Side-chain substitutions in a minibinder designed against a bacterial DUF3168 protein

The target was a bacterial DUF3168 domain-containing protein, or possibly one domain of it, with the sequence: MNITKETMAQRQDYIKKMELKKQARLKAGLLSDKYPSVSGIVLQMTYYHNSENPLLMERTVNVFPSSYAYFLMECMIKTCEEGGFDLSRIIAKTIKQKKKVVRGEMACKGKIDNTARDHASIIYKINVKYGRRVK

The starting design was a 72-residue minibinder: MTERELRDLMEEILSFFLELMEDDDREQTIRDARRNARLFERYIRRNVDPEDRAELLEEVRREERLVLEEAQ

Co-folded model of the target and the binder:
Amino acid sequence: MNITKETMAQRQDYIKKMELKKQARLKAGLLSDKYPSVSGIVLQMTYYHNSENPLLMERTVNVFPSSYAYFLMECMIKTCEEGGFDLSRIIAKTIKQKKKVVRGEMACKGKIDNTARDHASIIYKINVKYGRRVK
Amino acid sequence: MTERELRDLMEEILSFFLELMEDDDREQTIRDARRNARLFERYIRRNVDPEDRAELLEEVRREERLVLEEAQ
Repeated sequence: MNITKETMAQRQDYIKKMELKKQARLKAGLLSDKYPSVSGIVLQMTYYHNSENPLLMERTVNVFPSSYAYFLMECMIKTCEEGGFDLSRIIAKTIKQKKKVVRGEMACKGKIDNTARDHASIIYKINVKYGRRVK
Repeated sequence: MTERELRDLMEEILSFFLELMEDDDREQTIRDARRNARLFERYIRRNVDPEDRAELLEEVRREERLVLEEAQ
């Protein structure tokens, strides 16, 4: 079956994005390697639209020792460019401080139509479980 | 929010869950999709005129089914 030039370009762009994500995950490495004292992380996120529309979407991410230590959460808005919610710094700080639970909120870092406007945010709760201490 | 805007948002969220199914945590994505469907149903019951609800509620349930079927 032949596909239109635009459809093929859309599929090629999707494949490229997935490969970049895969490489970023591999580069981040495993949770067990980066944070040996951590036996698990649970990320609970409530997504909402910032434009007076409080419609919510909830998502949970479970990070096991064998999971990648990859904490860039994707934006759900299709027209958002270079978007997402990078929890890496907050997670690193939480573990350094040996905290079990932290909460916060974060706006999407991306742009719509080359404009950095408020289009999406998350309210997050991060639970960190610590394992057996290793000398 | 208009009905068209709501339908567009529902489609974006469906697409997002289908992309998440390509990650290894399929069981959690299924749980999230079910929870999300309940949130949309609640929103529709609160914010959409009664005569317009039935079609939108069925659309939410259809989209939930699509995510669940993709998990197979």

Every structure and binding outcome described here was computed, and none was measured by experiment.

The first round changed the binder from F to E at position 16, N to Q at position 36 and L to F at position 39. F16 had rested against target Y47, M57, R59, E74 and M76, N36 against M57, and L39 against E58. If these substitutions were introduced, binding was predicted to weaken greatly, so the starting sequence remained the working design. The variant could not be placed reliably on the target. Burying a carboxylate beside target E74 was a plausible cause, although the other substitutions may have contributed.

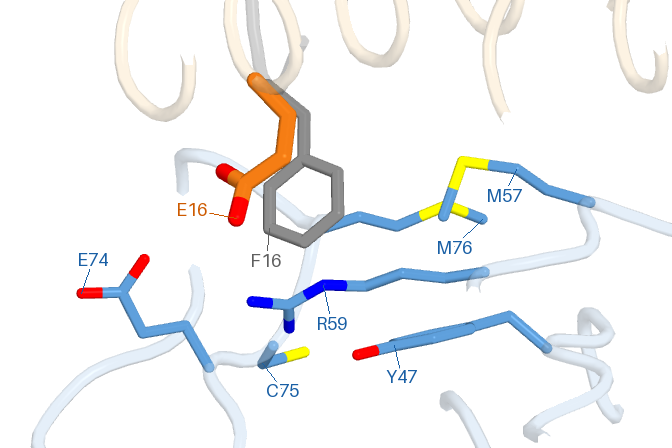
F to E at position 16, overlaid on the earlier pose, with the old side chain gray, the new one orange and target residues including M57, E74 and M76 blue. These views use one predicted model apiece and draw its polar contacts as dashes; the text follows the consensus of the predictions, so the two can differ.

The second round substituted M to P at position 21, L to A at position 66 and A to V at position 71. None of the original residues had touched the target consistently. Incorporating them boosted predicted affinity, and the variant became the working design. P21 lay against target R25, while binder S15 and E19 gained polar contacts with target K78. Contacts from binder I13, E22 and D23 to target M76, Y14 and K21, respectively, were lost. Proline may have stiffened the loop after the first helix, but its effect was not isolated.

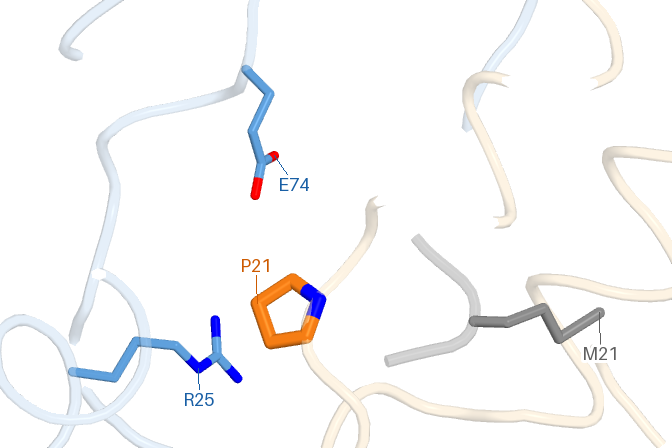
M to P at position 21 near target R25 and E74, with the old binder overlaid on the new pose.

The third round introduced D to Y at position 24, N to K at position 36 and F to I at position 40. D24 had formed a salt bridge with target R59, and F40 had touched target L55. N36 had lain against target M57 and E58, hydrogen bonding to the latter's backbone. The set was expected to weaken binding severely and was discarded. No dependable bound arrangement emerged, perhaps because removing an acid and adding a lysine disfavored the approach to target R59.

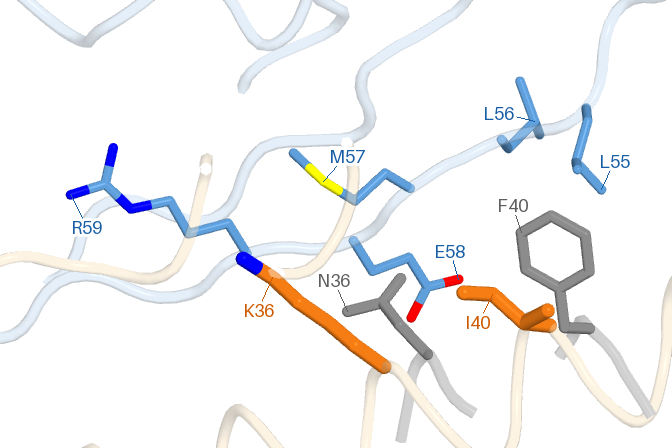
N to K at position 36 and F to I at position 40, overlaid on the earlier pose beside target L55 to R59.

The fourth round made S to E at position 15, F to I at position 16 and F to Y at position 17. S15 had hydrogen bonded to target K78, both phenylalanines had touched target M57, and F16 had also reached R59 and E74 through M76. With these substitutions, modelled binding weakened sharply, and the working design stood. E15 found no steady partner, I16 retained only target E74 and M76, and Y17 merely grazed M57 and E58. Isoleucine probably could not span the surface that the ring had covered.

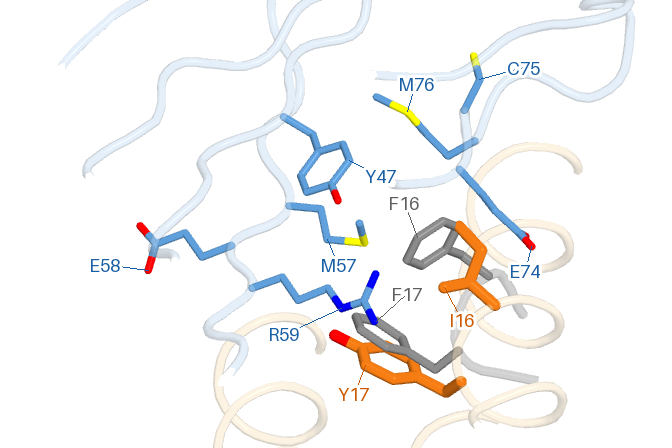
F to I at position 16 and F to Y at position 17, with target residues including M57, E74 and M76.

The fifth round combined L to F at position 9, E to V at position 12 and I to A at position 13. On the target, L9 had touched H49 and L55, I13 had touched L55 and M57, and E12 had met I77 and hydrogen bonded to the K78 backbone. Incorporating the set reduced predicted affinity, and it was dropped. F9 reached target L55, M57, M76 and I77, but V12 lacked the backbone bond and A13 kept only M57. Binder F17 also lost target M57, so the larger ring apparently did not repay the losses around it.

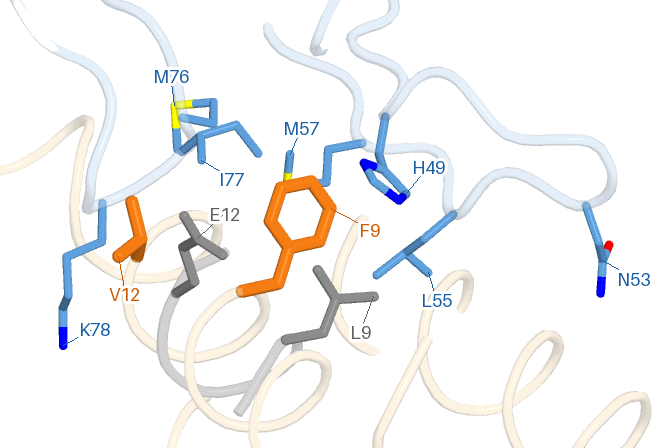
L to F at position 9 and E to V at position 12, with target residues including L55, M76 and K78.

The sixth round tried D to Q at position 24, N to F at position 36 and F to Y at position 40. The old residues had engaged target R59, the M57 and E58 pair, and L55, respectively. The combination was expected to weaken binding greatly and was not kept. Q24 hydrogen bonded to target R59 and Y40 still touched L55, whereas F36 retained only M57. A phenyl ring cannot replace the amide's hydrogen bond to the target backbone, which may explain part of the decline.

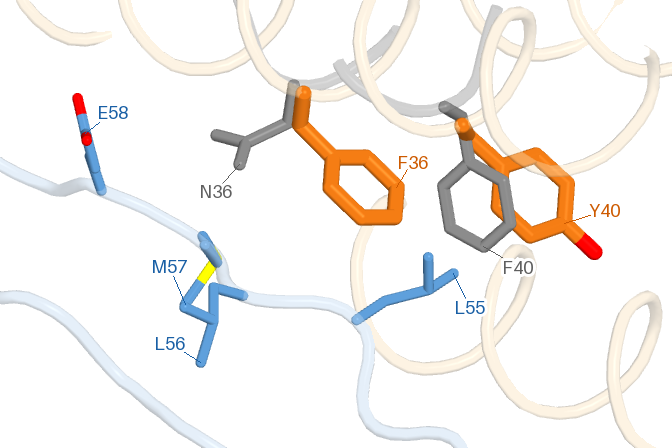
N to F at position 36 and F to Y at position 40 beside target L55 to E58.

The seventh round brought I to L at position 13, E to D at position 19 and D to Y at position 32. I13 had touched target L55 and M57, and E19 had paired with target K78. D32 had rested on target R59 and hydrogen bonded to the T60 backbone. If these were introduced, binding was predicted to fall steeply, so they were set aside. The variant's placement was uncertain. Tyrosine may have been too bulky to sit so near the target strand.

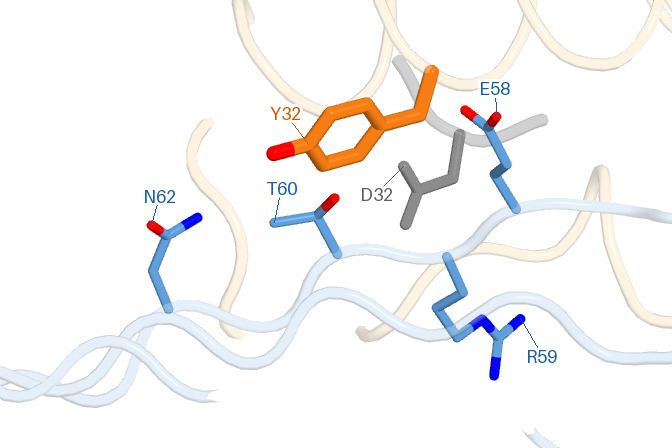
D to Y at position 32 with target E58, R59, T60 and N62.

The eighth round substituted M to G at position 1, L to I at position 18 and D to P at position 32. Binder M1 and L18 had only brushed target N53 and Y14, respectively, while D32 had engaged R59 and T60. Incorporating these greatly reduced predicted affinity, and the working design was retained. No convincing complex was obtained. Proline could have both distorted the second helix and removed its hydrogen bond to target T60.

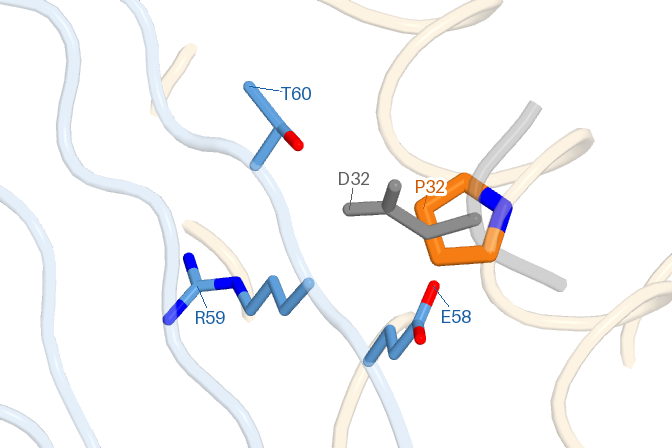
D to P at position 32 with target E58, R59 and T60.

The ninth round made F to R at position 16, L to Q at position 20 and R to M at position 35. F16 had covered the patch around target M57 and M76, L20 had touched target R59, and R35 had paired with target E58. The set was expected to weaken binding drastically and was rejected. With no reliable placement to inspect, lost hydrophobic contact, repulsion from target R59 and the missing salt bridge all remained possible causes.

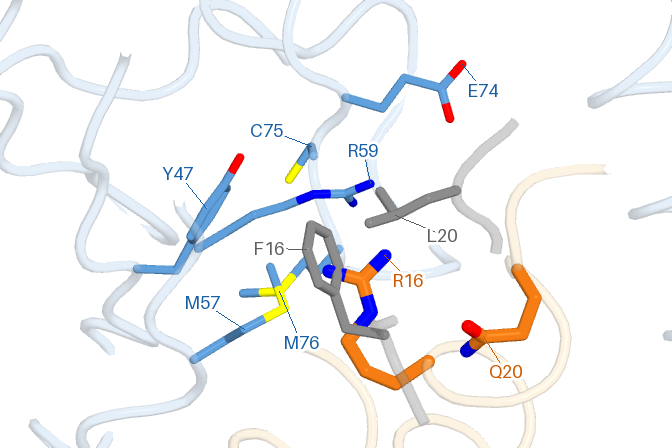
F to R at position 16 and L to Q at position 20, with target residues including M57, R59 and M76.

The tenth round introduced A to I at position 33, D to P at position 49 and E to L at position 63, all sites without lasting target contact. With these in the binder, modelled binding improved, and the variant became the working design. The new residues also made no steady contact, and binder E19 lost its salt bridge to target K78. The contacts did not explain the gain, which might have arisen within the binder's own fold.

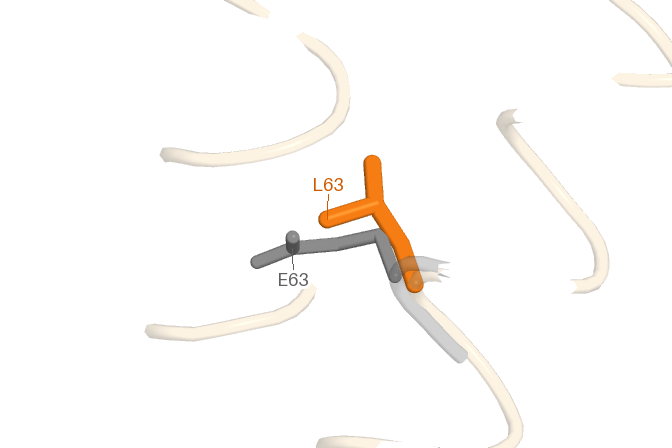
E to L at position 63, with no target residue near enough to be drawn.

The eleventh round combined T to S at position 2, D to L at position 32 and N to R at position 36. T2 had no regular partner, whereas D32 and N36 had hydrogen bonded to the target backbone at T60 and E58. Incorporating the set sharply reduced computed affinity, and it was discarded. The binding arrangement was left unresolved, plausibly because the second helix had lost its short polar links to the target strand.

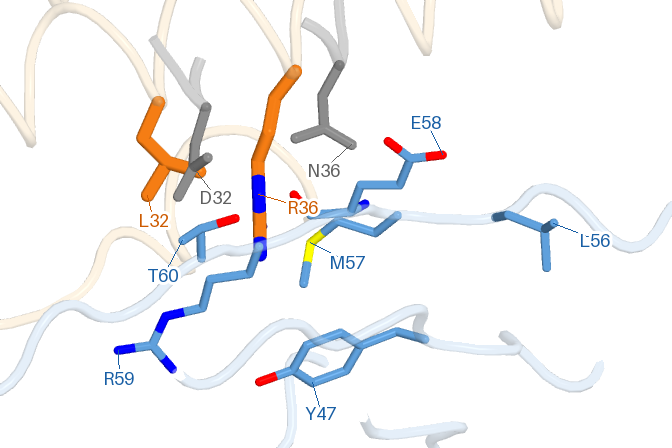
D to L at position 32 and N to R at position 36, overlaid on the earlier pose near target residues including E58 and T60.

The twelfth round changed M to F at position 1, where methionine had touched target N53 and L55. This was expected to leave binding much as it was, and it was not adopted. F1 met target N53 and P54, apparently exchanging one peripheral contact for another.

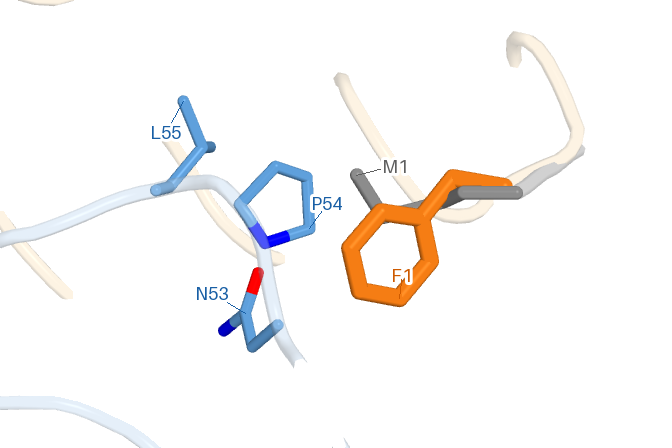
M to F at position 1 with target N53, P54 and L55.

The thirteenth round changed L to F at position 6, where leucine had only skimmed target L55. If this was introduced, binding was predicted to stay about the same, so leucine remained. F6 settled against target L55 and binder E12 gained contact with target K78, but these additions seemed to count for little.

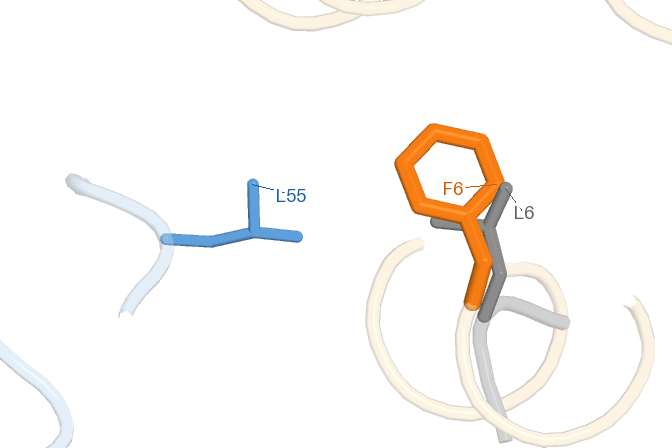
L to F at position 6 with target L55.

The fourteenth round changed L to I at position 39, which had lain against target E58. Incorporating it did not appreciably alter predicted affinity, and it was not carried forward. I39 kept the same contact, suggesting that either aliphatic shape served.

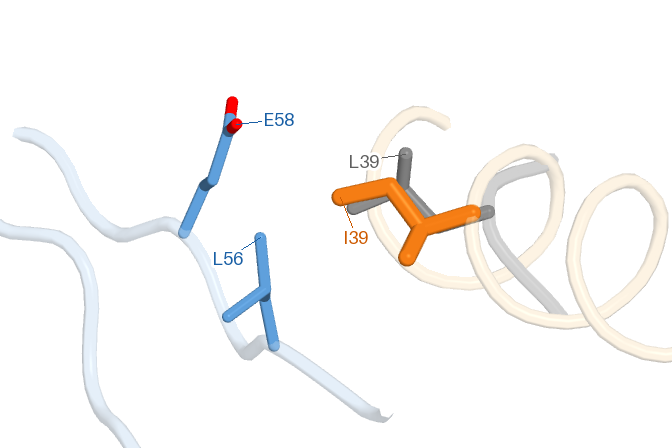
L to I at position 39 with target L56 and E58.

The fifteenth round made S to D at position 15, F to Y at position 40 and Y to H at position 43. S15 had grazed target K78, both rings had touched target L55, and Y43 had hydrogen bonded to target N53. The set was expected to leave binding roughly unchanged, and the working design stood. D15 formed a salt bridge with target K78 and Y40 hydrogen bonded to the target L56 backbone, while H43 had no steady contact. Gains and losses may have cancelled.

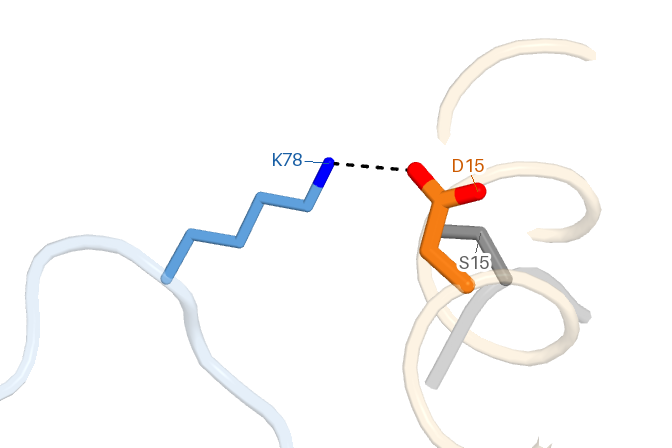
S to D at position 15 with target K78.

The sixteenth round tried F to L at position 16, L to A at position 20 and D to L at position 32. F16 had touched target M57, E74 and M76, L20 and D32 had met target R59, and D32 had bonded to the T60 backbone. With these substitutions, predicted binding weakened greatly, and they were dropped. No trustworthy complex resulted, possibly reflecting both smaller hydrophobic side chains and the lost hydrogen bond.

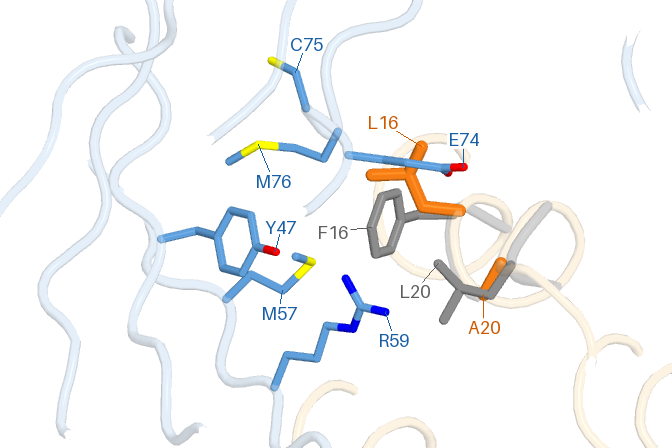
F to L at position 16 and L to A at position 20, overlaid on the earlier pose near target residues including R59 and M76.

The seventeenth round paired F to L at position 16 with L to I at position 20 and D to Y at position 25. F16 and L20 had the contacts just described, while D25 had hydrogen bonded to target N62 and touched F64. Incorporating these severely reduced predicted affinity, and none was kept. The binder could not be positioned with confidence even with D32 intact, consistent with a need for the ring at position 16, although the loop substitutions could also have been responsible.

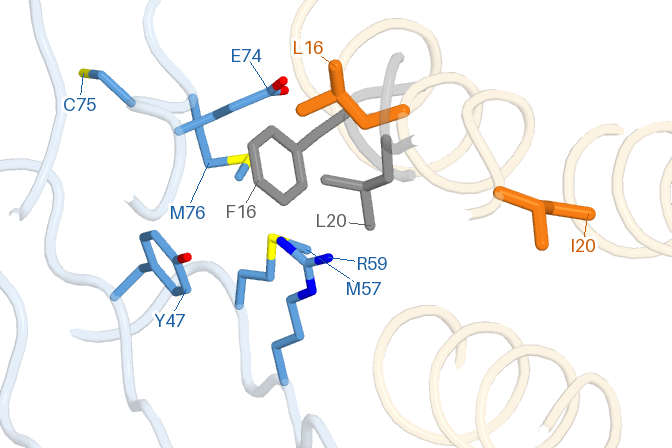
F to L at position 16 and L to I at position 20, with target residues including M57, R59 and M76.

The eighteenth round changed F to L at position 40, where the ring had rested on target L55. This was expected to improve binding, and the variant became the working design. L40 still touched target L55, and binder E12 gained contact with target M76. The smaller side chain may have let the helices settle more closely onto the target.

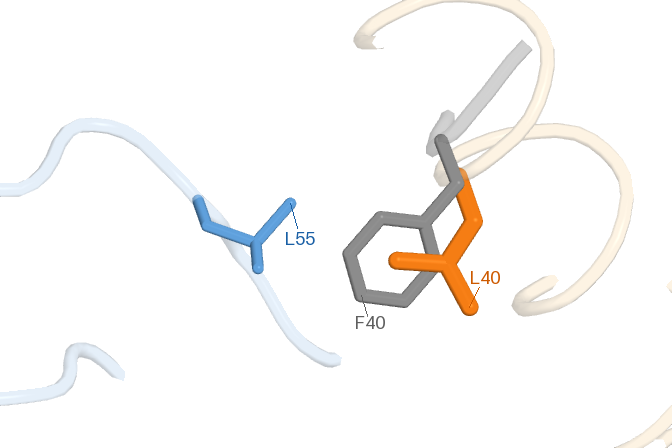
F to L at position 40 with target L55.

The best design thus carried P21, I33, L40, P49, L63, A66 and V71. It was predicted to bind far better than the starting design, and its interface was modelled with confidence.

Its sequence was: MTERELRDLMEEILSFFLELPEDDDREQTIRDIRRNARLLERYIRRNVPPEDRAELLEEVRRLERAVLEEVQ

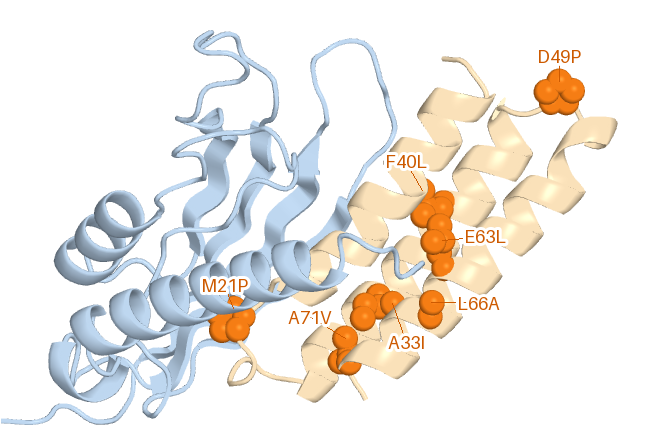
The final complex, with the target pale blue, the binder pale orange and side chains differing from the start as orange spheres.

Overall, the predictions favored a binder that combined hydrophobic packing with hydrogen bonds to the target backbone. On the first helix, they favored phenylalanine at position 16 against target M57, R59, E74 and M76, supported by hydrophobic L9, I13 and F17 around target L55 and M57, and by E12 at the K78 backbone. On the second helix, short polar D32 and N36 bonded to the backbone of target T60 and E58, flanked by Q28 at target N62 and R35 at E58. Leucine at position 40, which joined Y43 against target L55, was the only substitution predicted to help when tested alone. In the intervening loop, L20 met target R59, P21 and the acidic D23 and D24 faced target R25, and D25 bonded to target N62.

The predictions disfavored every variant that replaced F16 with a charged or smaller residue, or exchanged D32 or N36 for a longer, bulkier or nonpolar one, although each of these variants carried other substitutions too. Larger rings at binder positions 1 and 6 brought no clear predicted benefit, whereas a set of substitutions without steady target contact did.